Substitutions in a minibinder against a heavy-metal-associated domain

The starting design is a helical minibinder of 70 residues, modelled against a heavy-metal-associated domain-containing protein from Eubacteriales. Every structure and binding outcome here is computed, and none is measured.

Target sequence: MRVFMSKQYLLEGLCCEKCAAKIEKGINQLGGVQKAAVDPETTILSIDFKPDATADSLFEEIKKIVETNDPDVVIKNGVA

Starting binder sequence: PVDEAERIVRSLEANADGDELMARRNVKMLMRIVARAKKEGKESKDEMRRLRDLLAAGQRILAARPAAAS

The predicted pose of the binder on its target:
Amino acid sequence: MRVFMSKQYLLEGLCCEKCAAKIEKGINQLGGVQKAAVDPETTILSIDFKPDATADSLFEEIKKIVETNDPDVVIKNGVA
Amino acid sequence: PVDEAERIVRSLEANADGDELMARRNVKMLMRIVARAKKEGKESKDEMRRLRDLLAAGQRILAARPAAAS
Repeated sequence: MRVFMSKQYLLEGLCCEKCAAKIEKGINQLGGVQKAAVDPETTILSIDFKPDATADSLFEEIKKIVETNDPDVVIKNGVA
Repeated sequence: PVDEAERIVRSLEANADGDELMARRNVKMLMRIVARAKKEGKESKDEMRRLRDLLAAGQRILAARPAAAS
């Protein structure tokens, strides 16, 4: 029995596999993140949050990591 | 390169019920086009903006498919 939240984001404009890996690594090191993965083909970022964290509380830190590794990428909340 | 990217996005739009592997391939082609344009720096500001918008559109189309996650 596990209590946590999962969220998916679209990394629009991501075109570099190395950038995807750096983003994934940086987010995995962030406090409040249980696991993060970036699909290099779909550019979907999937994040499992720890029970005491929320996507909203961490969004600015996530956005900063994305923008630092690829300033052309725009992170979009939700995959339809 | 803009014309090619536009054709790819139209193909993705037409392939809404089609082969997911082809959709993934089309987005990969878009990613390659944009990455090459950024590296070479030969496109105008307007062309680069168009290319980035087209890539984003293709990524949105692929992400909206039921089996888009790998």

The binder lays its second and third helices across the target's strands and loops. From helix 2, R24 forms salt bridges with target D39 and E41, and K38 does so with target D70 and D72. Between them, M31 and A35 rest against target C15, with M31 also reaching target T43.

Along helix 3, R52 meets target D72, L55 meets target G13, and Q59 hydrogen-bonds to the backbone of target G13 and L14. A56 and R60 lie against target E12, R60 and A63 against target L10, and L62 against target T42.

Each mutant is built from and compared with the reference, meaning the best design so far. Residues belong to the binder unless marked as the target's.

1. Is complex formation with the target favoured or disfavoured by V34P/A63Q? Strongly disfavoured, the prediction says. In helix 2, P34 sits more firmly against target C15 than valine does, but proline tends to disrupt helices. In helix 3, Q63 gives up alanine's contact with target L10 and only grazes target I44 and G78. R52 gains polar contacts, while K38 loses its salt bridge to target D72 and R60 leaves target L10. Either substitution could be responsible, and the starting design remains the reference.

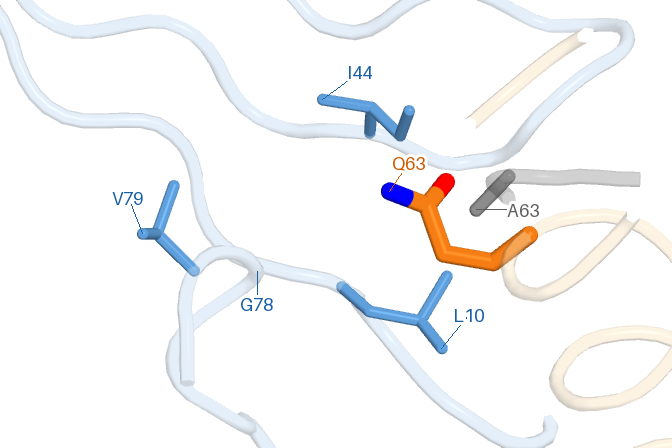
A63Q beside target L10, I44, G78 and V79, with the old side chain gray, the new one orange and target residues blue. Throughout, dashed lines are the polar contacts of just the one model drawn; the text counts only contacts that most of the models share.

2. If the reference acquires R52E/Q59L, which way does binding move? Sharply downward, as predicted by a model that no longer places the binder reliably. Leucine cannot make the hydrogen bonds that Q59 offers the backbone of target G13 and L14, and glutamate would put a negative charge beside target D72. Both are plausible causes, and neither substitution is kept.

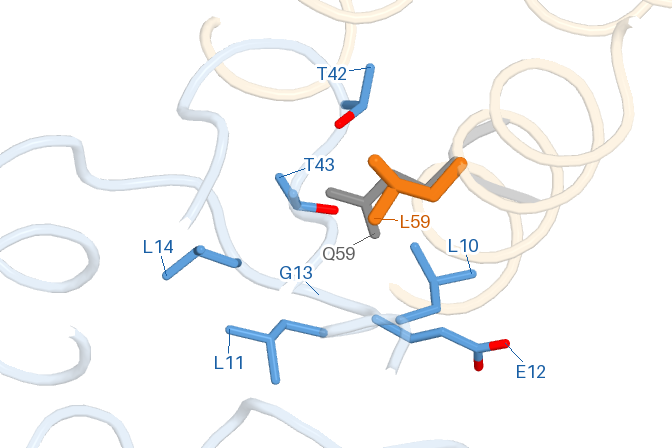
Q59L laid onto the reference pose, near target L10, G13, L14 and T43.

3. What is the binding consequence of R65I? Enhanced binding is predicted. Neither arginine nor isoleucine keeps in touch with the target from this spot late in helix 3, so direct contacts do not explain the gain. A backbone hydrogen bond appears between A69 and target Q8, which may reflect a change in how the binder's tail settles. R65I is carried forward into the new reference.

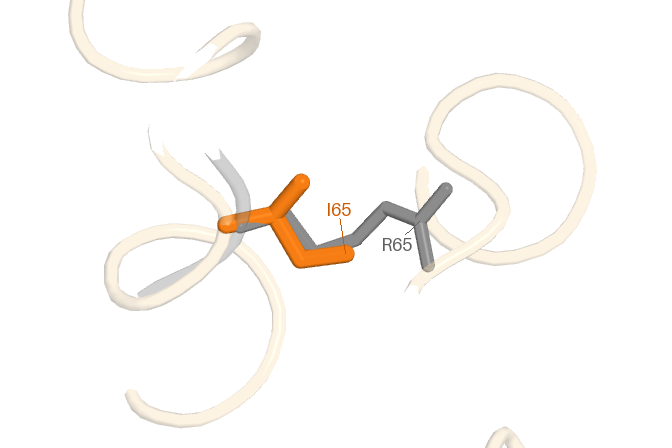
R65I, with no target residue near enough to be drawn.

4. Does S11E favour or disfavour the complex? Neither; predicted binding is essentially unaffected. Position 11 lies in helix 1, where neither serine nor glutamate makes lasting contact with the target. The added charge is probably too remote to matter, and the reference keeps S11.

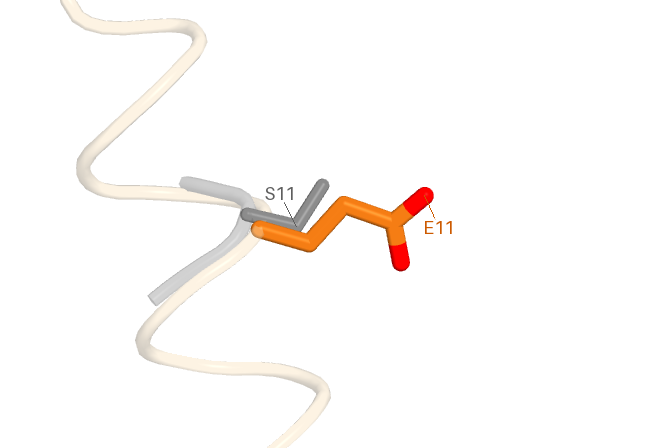
S11E, with no target residue within drawing range.

5. Suppose the reference takes on A63V: where does binding go? Far downward, according to the calculation. In the reference, A63 nestles against target strand residues L10 and I44, whereas valine retains only L10. R60 also loses target L10, and the bond from A69 to target Q8 disappears. A likely reading, consistent with the earlier glutamine mutant, is that helix 3 needs a small residue here to lie close to the strands. Alanine stays.

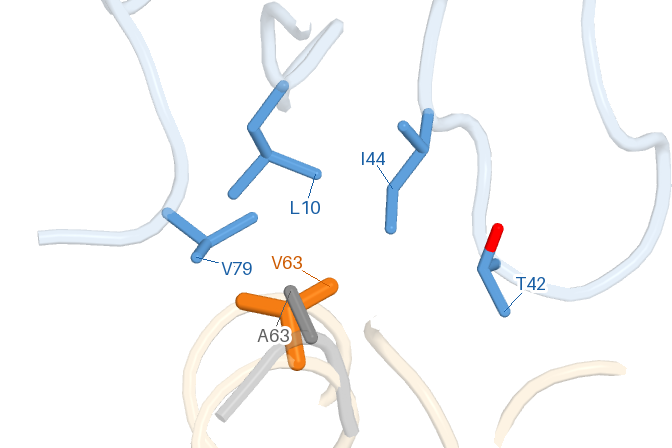
A63V among target L10, T42, I44 and V79.

6. What does R52F/P66L mean for binding? Predicted binding improves. At one end of the helix 3 interface, F52 keeps arginine's contact with target D72 and adds target G13, whose lack of a side chain may let a flat ring approach the backbone. At the other end, L66 reaches target T42, where proline has no stable contact, and leucine also suits a helix better.

The gain comes despite the loss of the links from R24 to target D39 and from A69 to target Q8. Credit cannot be divided between the substitutions, and both join R65I in the reference.

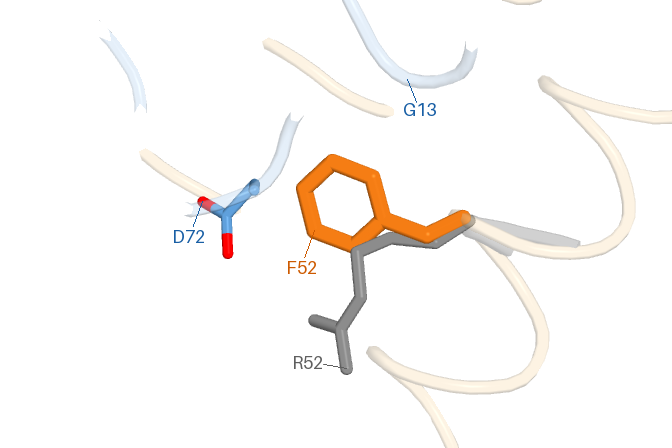
R52F beside target G13 and D72.

7. Is association favoured or disfavoured by Q59Y? Heavily disfavoured in the model, which finds no dependable bound arrangement. In the reference, Q59 touches target L10 and hydrogen-bonds to target T43 and the backbone of target G13 and L14. Its slender amide can both donate and accept hydrogen bonds, and a bulky tyrosine ring probably cannot reproduce that fit. Q59 is retained.

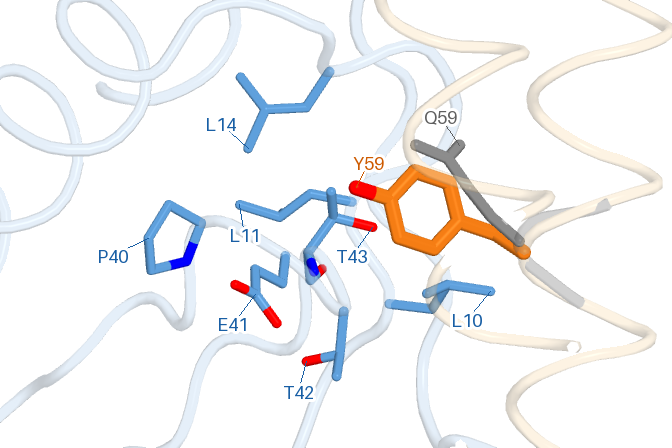
Q59Y laid onto the reference pose, near target L10, L14, T42 and T43.

8. With F52I/A67G added to the reference, which direction does binding take? Downward is the prediction. I52 still meets target D72 but loses the ring's contact with target G13. G67 merely brushes target V79, and glycine may loosen the end of the helix. New packing by V34 and K38 around target C15 does not appear to compensate. The result fits a benefit from the ring, although glycine could also account for it. Neither substitution is adopted.

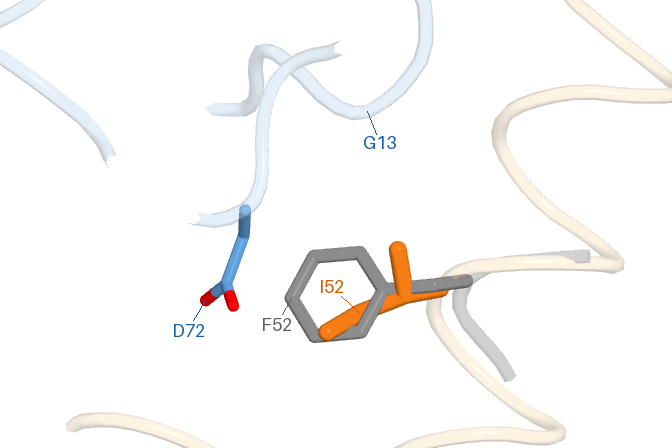
F52I next to target G13 and D72.

9. How does binding fare with K38L? It is predicted to fall steeply, and the binder's placement becomes uncertain. K38 reaches from helix 2 to the acidic loop residues D70 and D72 of the target. Leucine is shorter and uncharged, so it cannot form those salt bridges, which suggests that they help anchor the binder. Lysine stays.

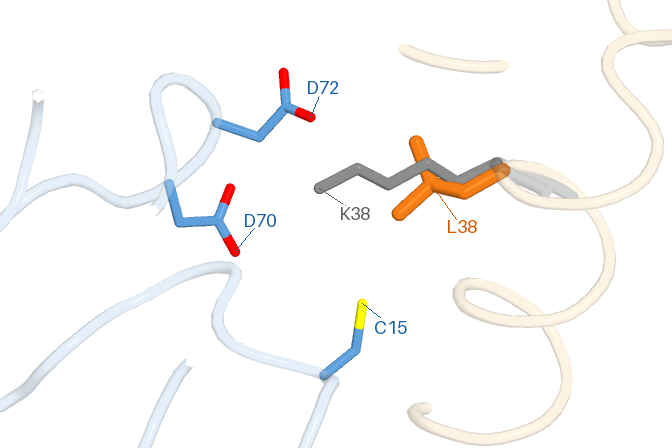
K38L laid onto the reference pose, beside target C15, D70 and D72.

10. Does M31Y/Q59Y favour or disfavour complex formation? It is computed to disfavour it greatly, leaving no trustworthy pose. The flexible M31, which fits against target C15 and T43, becomes a rigid ring, and the amide at position 59 is again removed. Since Q59Y alone produces a similar collapse, this mutant says little about tyrosine at position 31. The reference is unchanged.

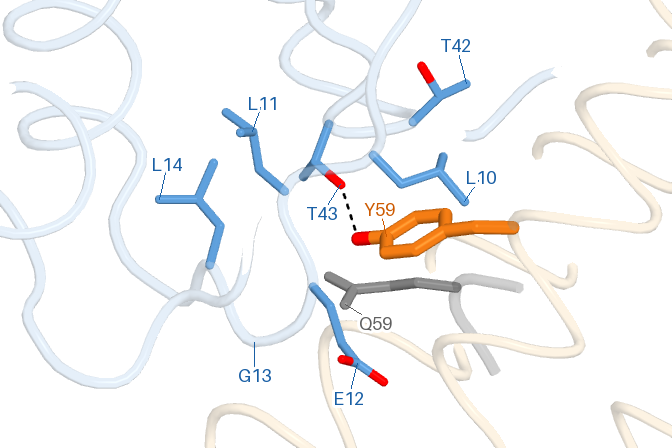
Q59Y among target L10, E12, G13, L14 and T43.

11. If the reference gains A35T/A67V, which way does binding move? Probably nowhere; the prediction stays flat. T35 replaces alanine's packing against target C15 with a hydrogen bond to that residue's backbone. V67 reaches target V79, and V34 and L55 settle against target C15. However, M31 loses target T43, K38 loses target D70, and Q59 loses target L10. The gains and losses may cancel, and the pair is not carried forward.

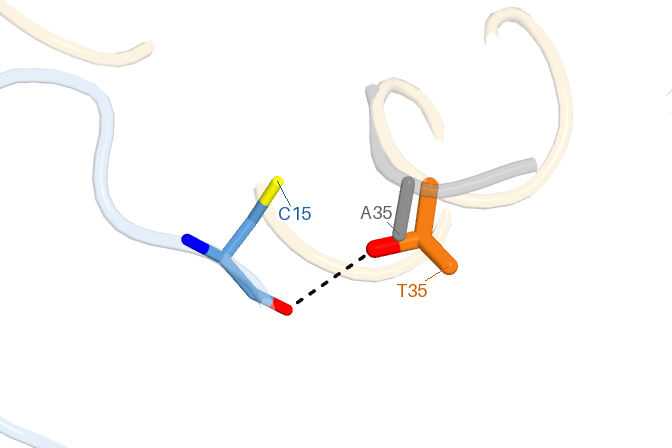
A35T beside target C15.

12. What is the effect of A35S on binding? Binding is expected to be about the same. Serine rests against target C15 much as alanine does. Together with the threonine mutant, this suggests that the site on helix 2 accepts a small polar side chain without rewarding it. The reference keeps A35.

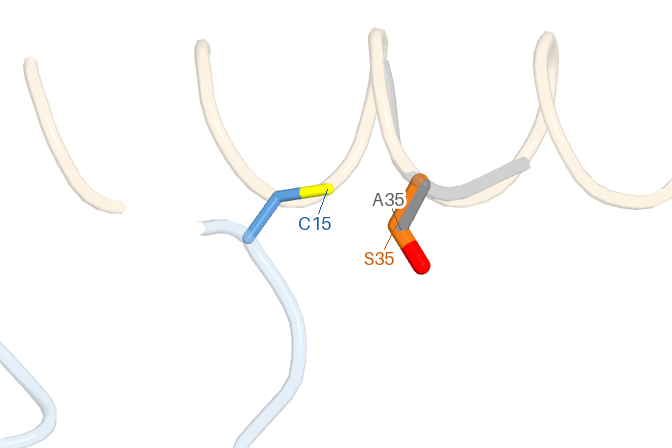
A35S next to target C15.

13. Is the complex favoured or disfavoured by K38E/L55E? Strongly disfavoured by prediction, with no settled binding geometry. E38 would face target D70 and D72 with a like charge, and E55 would put a carboxylate where leucine covers target G13. Repulsion and the cost of burying a charge are both reasonable explanations, but the role of position 55 is not isolated. Both substitutions are dropped.

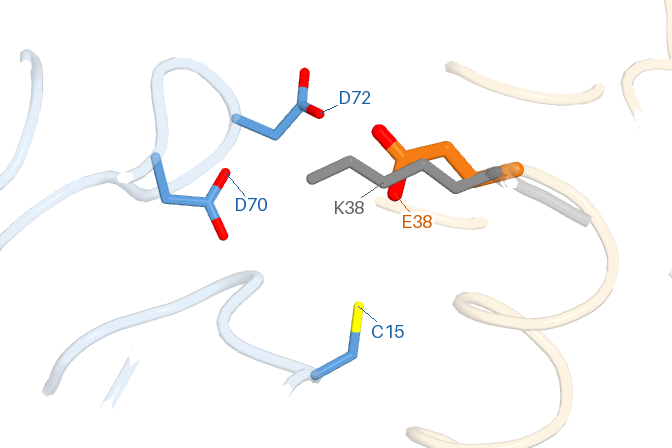
K38E laid onto the reference pose, near target C15, D70 and D72.

14. Where does binding head if the reference picks up A64V? It holds roughly level in the model. A64 has no persistent partner on the target, and valine only skims target A80. Position 64 seems to have room for a branch that the neighbouring position 63 does not tolerate, presumably because it points differently around the helix. The reference stands.

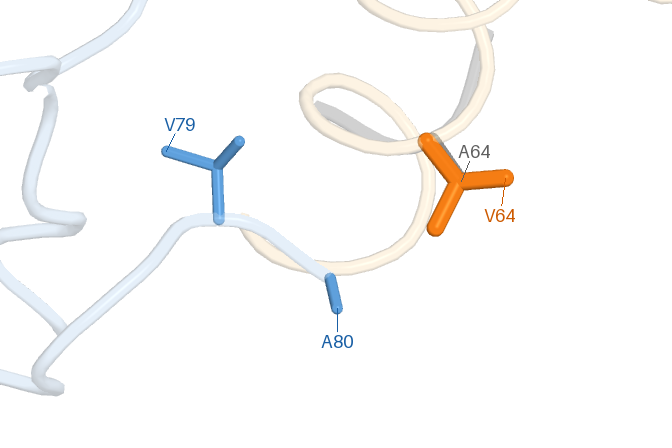
A64V near target V79 and A80.

15. What consequence does F52D have for binding? Greatly reduced binding is predicted, and the binder cannot be positioned with confidence. The ring that covers target G13 and D72 gives way to a short acid beside an acidic loop. Lost packing and repulsion probably both contribute, in line with the earlier mutant carrying glutamate here. F52 stays.

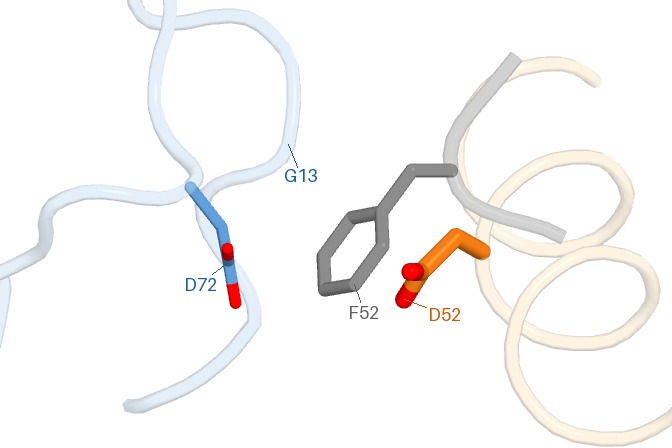
F52D beside target G13 and D72.

16. Does R60N favour or disfavour association? Neither, as far as the calculation shows. R60 lies against target L10 and E12 and forms a salt bridge with the latter. Asparagine keeps the contact with target L10 and hydrogen-bonds to target E12, so a neutral polar partner appears sufficient at this strand. The reference retains arginine.

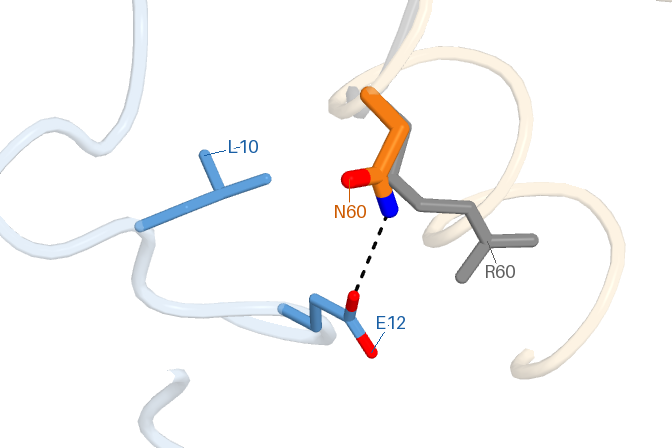
R60N next to target L10 and E12.

17. Should the reference acquire K38M, which way would binding go? Far downward in the prediction, with no reliable placement on the target. Methionine resembles lysine in length and flexibility but offers no charge to target D70 and D72. Taken with K38L, this points to the positive charge as the feature that matters. K38 is kept.

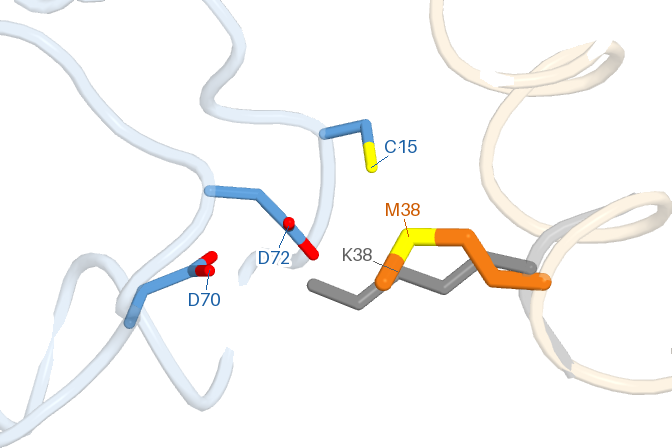
K38M laid onto the reference pose, beside target C15, D70 and D72.

18. What does M31D do to binding? A large reduction is predicted, and the bound arrangement is left in doubt. Methionine spans target C15 and T43 with a long nonpolar side chain. Aspartate is probably too short to fill that space and too costly to strip of water, and it may also be repelled by nearby target E41. M31 remains.

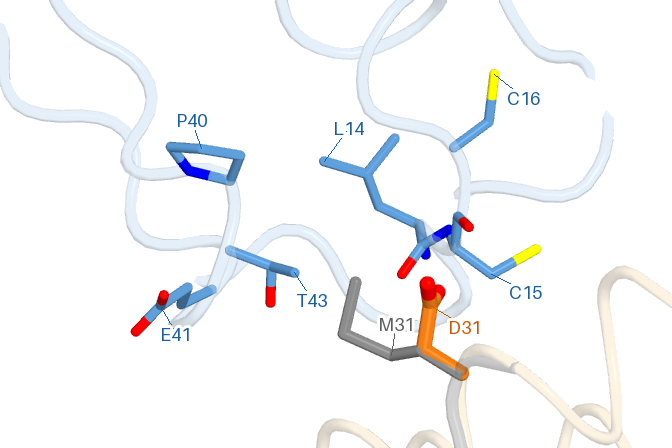
M31D laid onto the reference pose, among target C15, P40, E41 and T43.

19. Is complex formation favoured or disfavoured by K38Y/R60I? Strongly disfavoured in the model, where the binder adopts a different pose. Y38 leaves target D70 and D72 for target L10, E12 and K76, hydrogen-bonding to E12. I60 moves from target L10 and E12 to target S6. These new contacts come at the expense of the original fit. The other position 38 mutants make the missing lysine a likely cause, though R60I may contribute. Neither is kept.

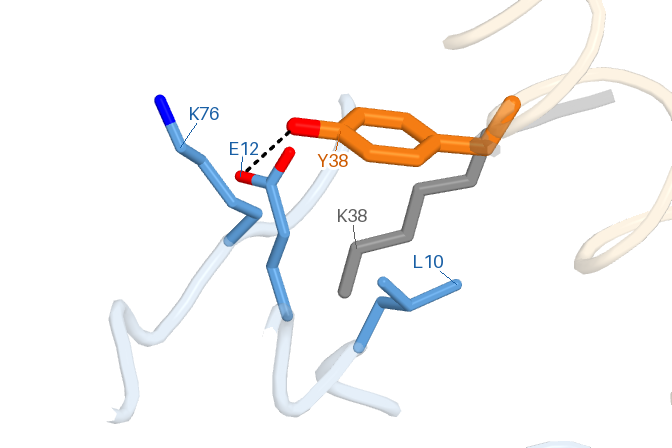
K38Y near target L10, E12 and K76, with the reference binder laid onto the mutant's pose.

The best design overall carries R52F/R65I/P66L. It is predicted to bind far better than the starting design, and its interface is modelled with confidence.

Final binder sequence: PVDEAERIVRSLEANADGDELMARRNVKMLMRIVARAKKEGKESKDEMRRLFDLLAAGQRILAAILAAAS

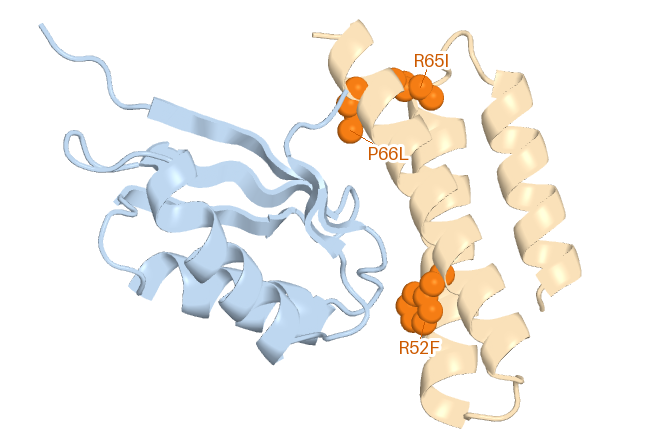
The whole final complex, with the target pale blue, the binder pale orange and the side chains of R52F/R65I/P66L as orange spheres.

What, then, does this target want from a binder? The predictions favour a positive charge at position 38 facing target D70 and D72, a long nonpolar side chain at 31 against target C15 and T43, and glutamine at 59 to bond with the backbone of target G13 and L14. They also favour a residue as small as alanine at 63, over target L10. Phenylalanine at 52, against target G13 and D72, and leucine at 66, against target T42, help when introduced together, while isoleucine at 65 seems to help indirectly.

Positions 11, 35, 60 and 64 each tolerate a substitution with no predicted gain, so an extra contact or hydrogen bond is not in itself an improvement. The predictions argue against removing the charge at 38, placing acids at 31 or 52, replacing the amide at 59 with a nonpolar or aromatic group, and enlarging the residue at 63.